Changing a minibinder against a short-chain alcohol dehydrogenase like protein

The target was a short-chain alcohol dehydrogenase like protein: MADRLKGKRAVVTAAAAGIGRACAVAFAREGATVIATDINESGIASLTKEGIAEVAKLDVRSTADVNAFAKRVGKVDILLNAAGFVHHGTILECSEEDFDFSFDLNVKSMHRTIRAFLPDMLAGGGGSIVNISSCAALRPPANRYVYSASKAAVSLLTRAVALDFITKGIRCNSICPGTVETPSMLDRAAAQGPQGKEMFVSRQKMGRLGTADEIASMAVYLGSDESAFTTGVDLVVDGGYML

The starting binder was: SAINFSKFKSFKSLYKFLKILLKFIDDPKSKKELKKIIKKVKKAEGSSKEVLEKLAKEAKKSYLNYFYSNNMSEEESDLFYSKLKEGYNEALKS

The two are predicted to dock like this:
Amino acid sequence: MADRLKGKRAVVTAAAAGIGRACAVAFAREGATVIATDINESGIASLTKEGIAEVAKLDVRSTADVNAFAKRVGKVDILLNAAGFVHHGTILECSEEDFDFSFDLNVKSMHRTIRAFLPDMLAGGGGSIVNISSCAALRPPANRYVYSASKAAVSLLTRAVALDFITKGIRCNSICPGTVETPSMLDRAAAQGPQGKEMFVSRQKMGRLGTADEIASMAVYLGSDESAFTTGVDLVVDGGYML
Amino acid sequence: SAINFSKFKSFKSLYKFLKILLKFIDDPKSKKELKKIIKKVKKAEGSSKEVLEKLAKEAKKSYLNYFYSNNMSEEESDLFYSKLKEGYNEALKS
């Protein structure tokens, strides 16, 4: 605990569980004033006991909700976008509705939050935007057609925002996680018997799952001034999965 | 093949799948919403194909909203989907 984010304000979306939750908690541990958000209001309620300054219900699929929230919050130093959904299927199994839902949640949600918070970041002299992408953006797994396409869009929109505002103090980066264990993932894997977890473990060349805290450590770096020269990149944190 | 809500050919098969889905939903608000849809499907038994399709679409929206409000990791989603796919295939046969 080194106060790497002391004096910084952070907004974290999809903070009720998983990577988003781990990032919100890690930011608070490093001294950030964190506003943790999720559509699942009950899922974020306990975060005030984890050092989170504020929890707020936020529907990142609603432009009006995001704009009203950003207006209330004002300038932040860190915007972390973690909302996502995994559609399972090929292109032939991806209906128009499936496509629209996946792109709306995985891509357009980040368009909404970035567009809403960026003006105040610019007026305040800069900030760091961190988008949770996936290794699927770089190398698609089978039966993940629209998921992979949407995460590739996240990675490229990240570079576009970084480029367009690079001289204005804005950094914008993505994190591409490999296989990450969460308590709920471990519970579901255990319910499938002793082989449920082994399948995912073998994907990582390091021979273990990553933790949500290991992803959050990258997010802390990207939110901090330590990463002042890091922008417009996909930061792979995957235990060697992509090798 | 993927779970496809348009492939339920009867109110019975849709109902059976939704009862299975209800077992995996842990969020109280999502459970309440899904229970209302299950009630509609049971009440509509014997109605037209168009009513079945409308209810299947409503159920799909509830399903997608559950995933949105739970923000599952890729691996958690894979495990959840695998178990649910078994129930889906079973429901399609009934």

Every structure and binding effect described here was predicted by computation, not measured.

Round 1 made the changes L64->N/Y68->M/E75->P in the binder. L64 had rested on target F85 and F101, and E75 on target T179, M185 and F200. Y68 had lain against target I39, V60, R61 and L105, hydrogen bonding to D59 and the V60 backbone. Per the prediction, the set appeared to compromise binding, so the starting design remained the parent, the best design so far and the basis for the next round. N64 lost F85, M68 lost the tyrosine's hydrogen bonds, and P75 lost M185 and a hydrogen bond to T179. Any of these could have mattered.

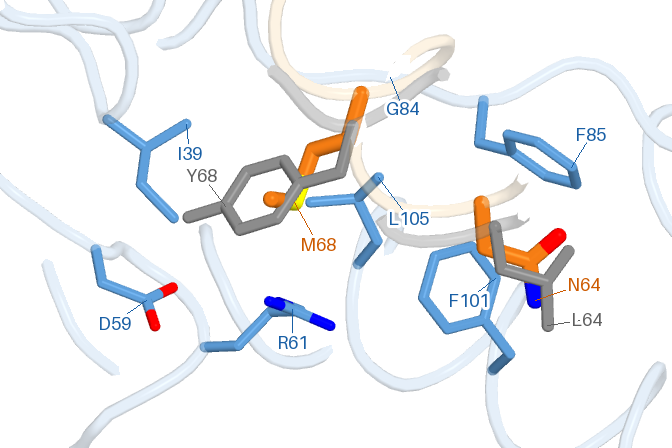
Y68->M and L64->N near target D59, F85 and F101, with old side chains gray, new ones orange and target residues blue. Each close-up shows one of several predicted models, with close polar atoms joined by dashes; a bond that most other predictions lack is treated as absent in the text.

Round 2 tried E75->R/D78->N. Binder E75 had hydrogen bonded to target T179, while D78 had a hydrogen bond to target H88 and a salt bridge to R144. The predicted verdict on binding was strongly unfavorable. The variant could not be placed reliably on the target, so its contacts were unknown. Making this patch more positive near target R144 may have been costly.

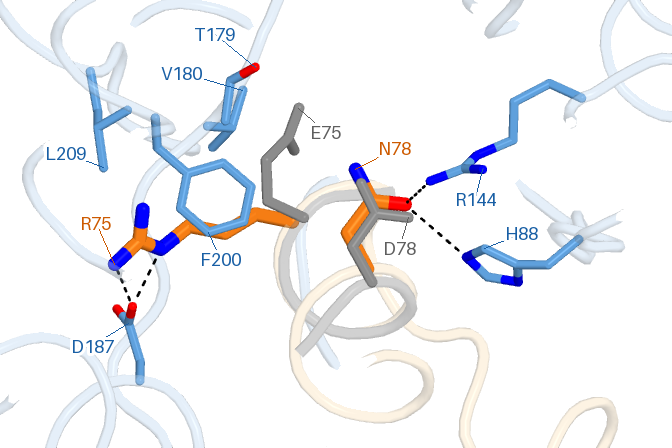
E75->R and D78->N with target H88, R144, T179 and F200.

Round 3 tested I3->L/K83->L. Binder I3 had no lasting contact with the target, and K83 had leaned on target Q192. The pair appeared detrimental to predicted binding. L3 stayed clear and L83 still met Q192, but backbone hydrogen bonds from binder A2 to target E93 and binder L79 to target Q192 disappeared. Contacts at the changed positions did not explain the result.

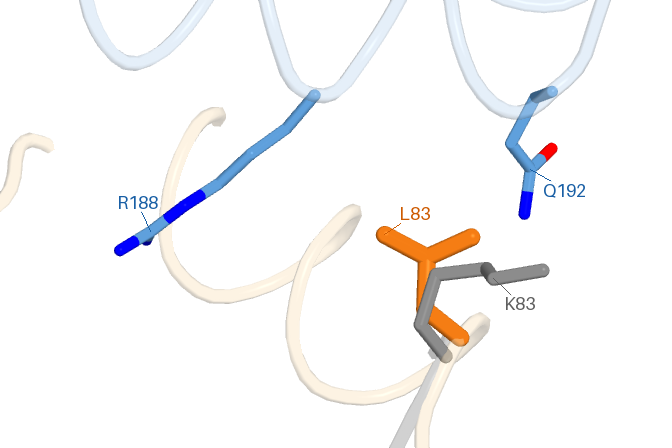
K83->L with target R188 and Q192.

Round 4 made the single change Y68->K, replacing the binder ring that lay among target I39, V60, R61 and L105. In the model, this appeared to compromise binding severely, and no dependable bound structure emerged. Lysine probably could not reproduce the ring's broad packing or its hydroxyl's hydrogen bonds, and it would have brought positive charge toward target R61.

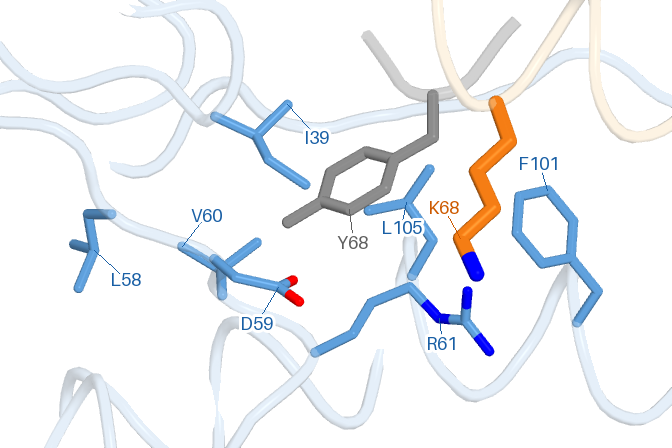
Y68->K with target I39, D59, V60, R61 and L105.

Round 5 combined K60->E/E74->S/E76->S. Binder K60 had formed a salt bridge with target D98, E74 had hydrogen bonded to target S134 and Y147, and E76 had engaged target S184, M185 and R188. The computed binding verdict was strongly unfavorable, and the binder's position became uncertain. A glutamate facing D98 would be expected to repel it, and the serines may have been too short to reach the old partners.

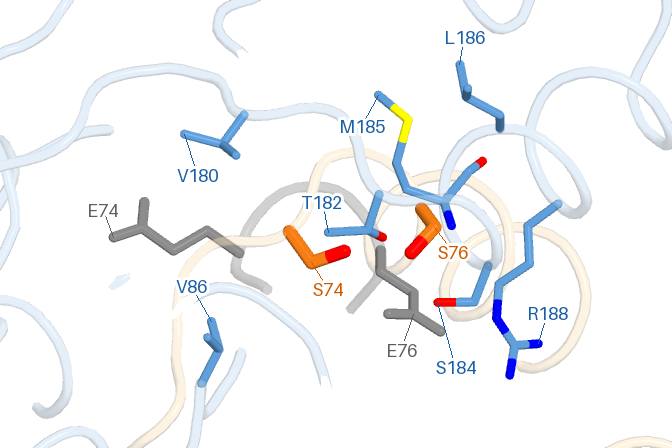
E76->S and E74->S, laid onto the parent's pose, with target V86, S184, M185 and R188.

Round 6 tried E75->T alone, at the binder position touching target T179, M185 and F200. The change appeared inconsequential for predicted binding, and the parent was retained. Threonine kept that packing without the hydrogen bond to T179, while binder D26 gained a salt bridge to target R188. This suggested that position 75 did not require a negative charge.

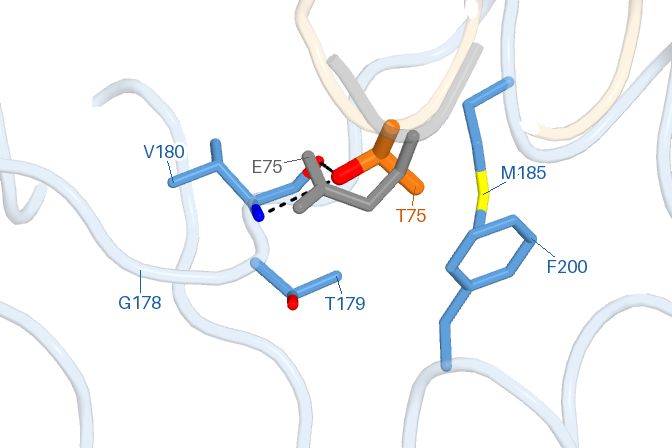
E75->T with target T179, M185 and F200.

Round 7 isolated D78->N. The binder aspartate had bonded to target H88 and R144 and rested on F200. Per the calculation, the change appeared to weaken binding. Asparagine still touched H88, but offered R144 a hydrogen bond in place of a salt bridge and lost F200. Because the two side chains are nearly the same size, the missing charge was the likely cause. The loss was smaller than in round 2, suggesting that E75->R had added harm there.

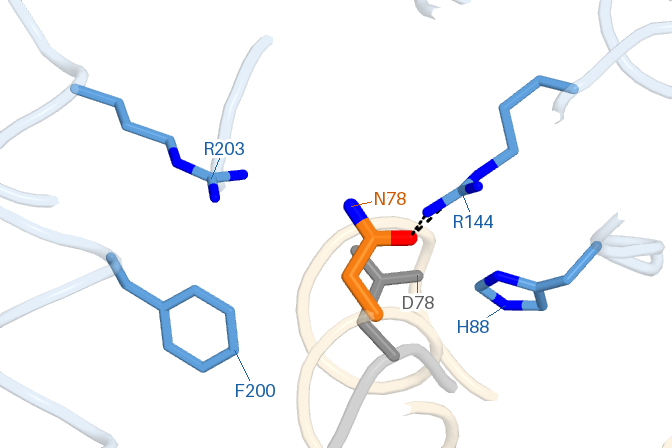
D78->N with target H88, R144, F200 and R203.

Round 8 introduced Y68->W/L79->R. Binder Y68 had hydrogen bonded to target D59 and V60, and L79 had nestled among target M185, R188, A189 and F200. For this pair, the predicted binding verdict was unfavorable. Tryptophan kept much of the packing but neither hydrogen bond, and arginine touched only target Q192 and F200. Either the missing hydroxyl or a charge on a largely nonpolar patch could have been responsible.

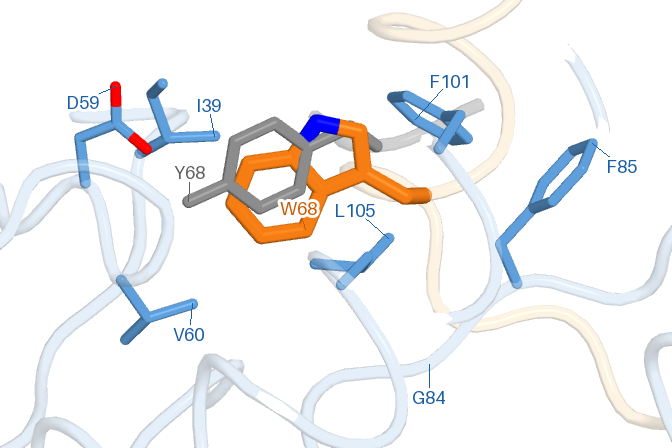
Y68->W with target I39, D59, V60 and L105.

Round 9 tested A2->S/E76->L. Binder A2 had touched target E93 and bonded to it through the backbone, while E76 had a hydrogen bond to target S184 and a salt bridge to R188. The changes appeared detrimental to modelled binding. S2 only grazed E93, and L76 lay on target M185 and R188 without polar bonds. The binder also shifted and its Y68 lost the bond to target D59, so the cost may have been spread across the interface.

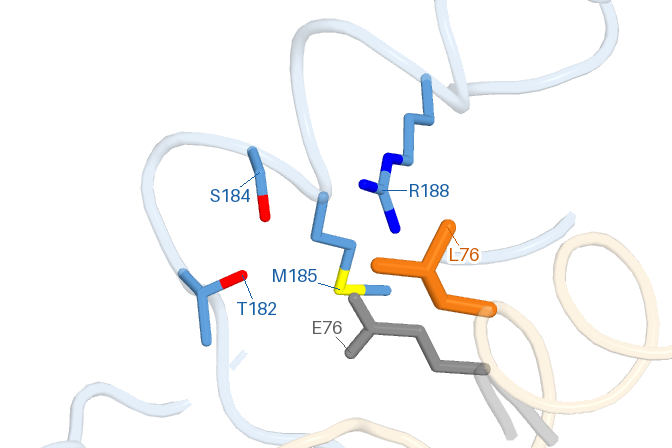
E76->L, with the parent laid onto the new pose, beside target T182, S184, M185 and R188.

Round 10 made the change S69->R, where the binder backbone had hydrogen bonded to target N40. Per the prediction, it appeared to boost binding, and the variant became the parent. Arginine only brushed target D38, I39 and N40, and binder L64 gained contact with target E97, while several contacts elsewhere were lost. Attraction to the acidic D38 was possible, but the contacts gave no clear explanation.

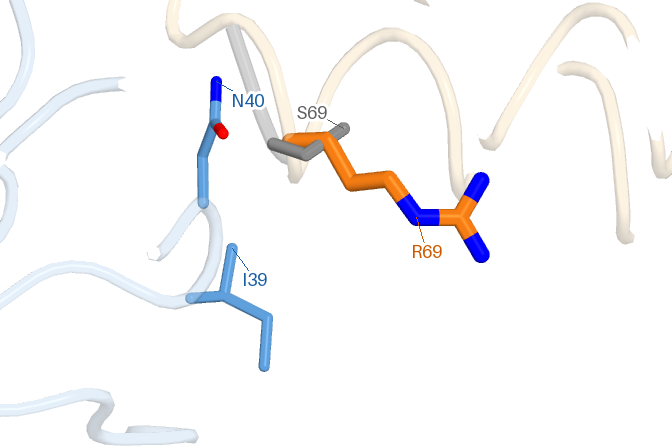
S69->R with target I39 and N40.

Round 11 combined K60->N/L64->M/K83->E. In the parent, K60 had paired with target D98, L64 had touched target F85, E97 and F101, and K83 had met target Q192. The computed binding verdict was favorable, and all three changes were carried forward. N60 hydrogen bonded to D98, M64 spread across F85, D98 and F101, and E83 formed a salt bridge with target R188. Binder K57 also paired with target E97. The new charge pairs plausibly helped, though no single change could be credited.

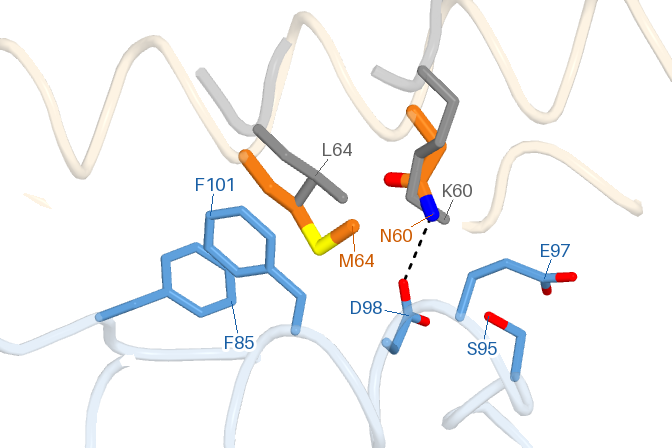
L64->M and K60->N with target F85, E97, D98 and F101.

Round 12 tried M64->L/Y68->F/Y81->Q. Binder M64 had covered target F85, D98 and F101, Y68 had bonded to target D59 and V60, and Y81 had rested on target H88 and bonded to the V86 backbone. The set appeared harmful to predicted binding. L64 lost D98 and F68 packed without hydrogen bonds, although Q81 added a bond to the H88 backbone. The tyrosine hydroxyl at 68 was again a suspect, but its removal was not tested alone.

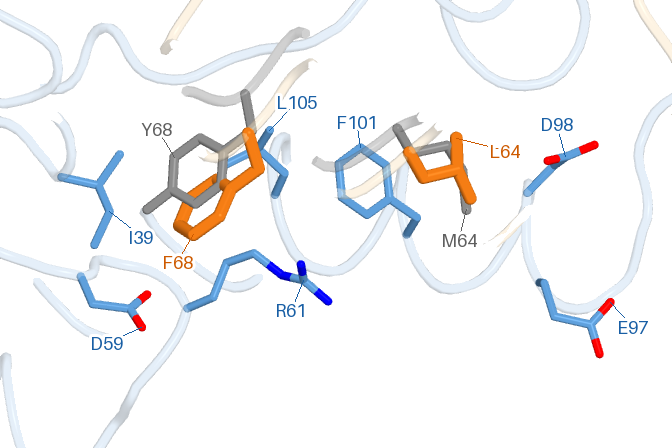
Y68->F and M64->L with target I39, D59, D98 and F101.

Round 13 tested M64->K/M72->F. Binder M64 had lain on target F85, D98 and F101, and M72 had only skimmed target V86 and R188. In the model, the pair appeared to compromise binding. Yet K64 gained a salt bridge to D98 and a bond to the target E97 backbone, and F72 settled against R188. Stripping water from a lysine beside aromatic rings may have cost more than these contacts returned, or phenylalanine may have suited the binder's loop poorly.

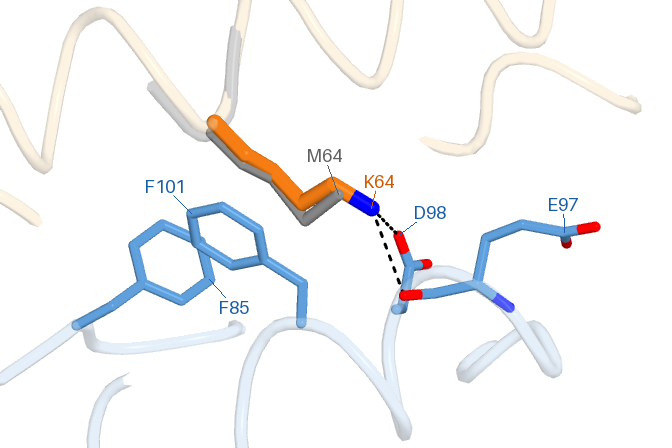
M64->K with target F85, E97, D98 and F101.

Round 14 introduced N4->M/K61->L. Binder N4 had made only glancing contact with target L92 and E93, and K61 had no consistent partner. The predicted verdict on binding was favorable, and this variant became the parent. M4 lay against E93, L61 reached target F101, and binder A2 regained its backbone bond to E93. Replacing little-used polar residues with nonpolar ones probably extended the packed surface, though their separate shares were unknown.

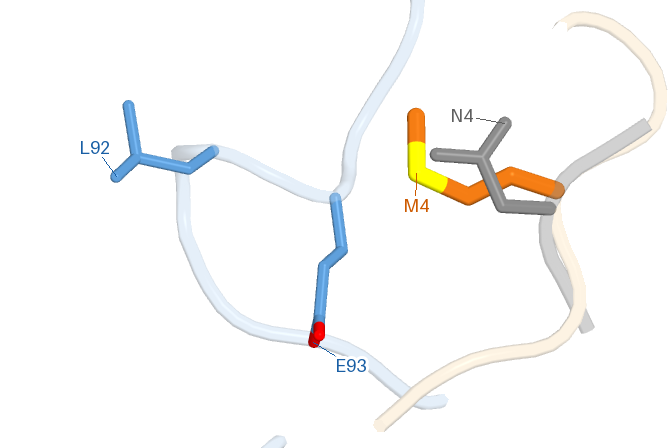
N4->M with target L92 and E93.

Round 15 tried E76->N/E83->R. In the parent, E76 had hydrogen bonded to target T182 and S184, and E83 had paired with target R188. The changes appeared detrimental to computed binding. N76 kept the T182 bond and traded the S184 bond for one to the target M185 backbone. R83 touched target Q192 but put positive charge beside R188, and that switch from attraction to repulsion was a likely contributor.

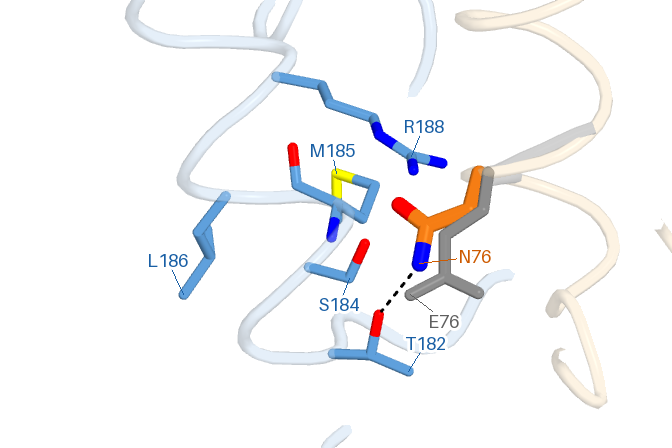
E76->N with target T182, S184, M185 and R188.

Round 16 tested N71->Y/E83->L. Binder N71, in a loop, had hydrogen bonded to target D38 and the A14 backbone, while E83 had its salt bridge to target R188. Per the calculation, the pair appeared to weaken binding. Y71 rested on target A17 and G18, and L83 on target Q192. Both exchanged polar bonds for simple packing, which probably did not compensate.

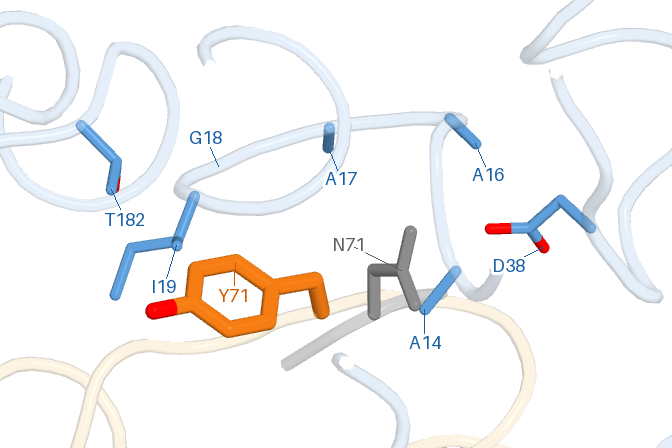
N71->Y with target A14, A17, G18 and D38.

Round 17 made the change Y68->R. The binder tyrosine had still been lying against target I39, V60, R61 and L105 and bonding to D59 and V60. The predicted binding verdict was strongly unfavorable. Arginine formed a salt bridge with D59, but lost V60 and sat close to the positive R61. As with lysine, a positive side chain seemed a poor match here despite the nearby acid.

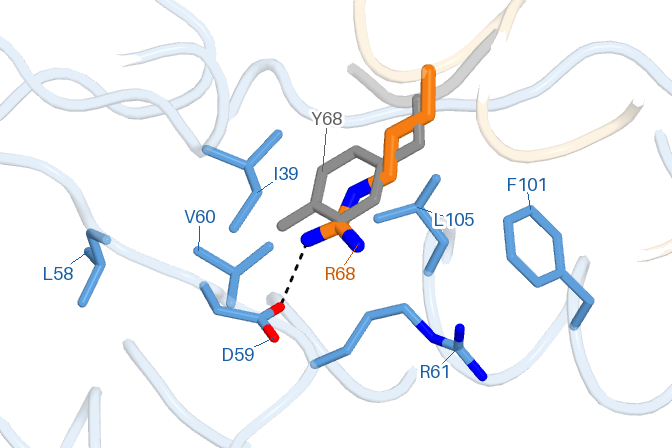
Y68->R with target I39, D59, V60, R61 and L105.

The best design came from round 14, carried N4->M/K60->N/K61->L/L64->M/S69->R/K83->E, and was predicted to bind far better than the start, with a confidently modelled interface: SAIMFSKFKSFKSLYKFLKILLKFIDDPKSKKELKKIIKKVKKAEGSSKEVLEKLAKEANLSYMNYFYRNNMSEEESDLFYSELKEGYNEALKS

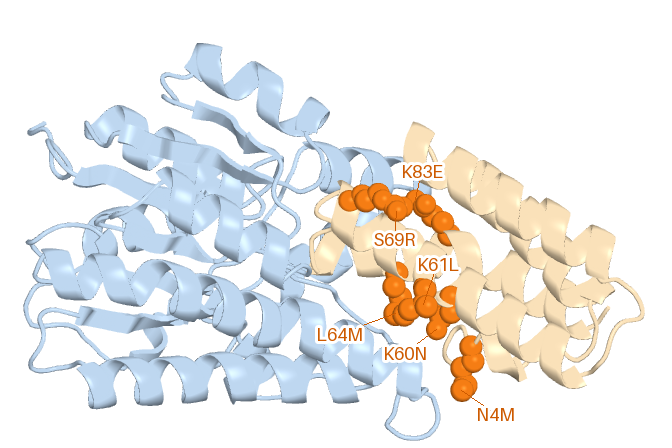
The whole final complex, with the target pale blue, the binder pale orange and side chains that differ from the start as orange spheres.

The predictions favored an interface carried mainly by the binder's third and fourth helices. On the third, they favored tyrosine at 68, with its ring against target I39, R61 and L105 and hydrogen bonds to D59 and V60. Every variant that replaced it fared worse, though only lysine and arginine were tried alone. The best design also had nonpolar L61 and M64 against target F101, polar N60 at target D98 and, near the binder's start, M4 on target E93, all adopted in groups. Arginine at 69 helped by itself, for unclear reasons.

In the following loop and fourth helix, the predictions favored an acid at binder 78 facing target R144, while 75 accepted either glutamate or threonine. Grouped changes gave weaker support to an acid at 83 facing target R188, leucine at 79 against target M185 and F200, and the hydrogen bonding side chains of binder N71, E74 and E76. The predictions argued against positive charge at binder 68 and against neutralizing 78, and more tentatively against positive charge at 64, 75, 79 and 83.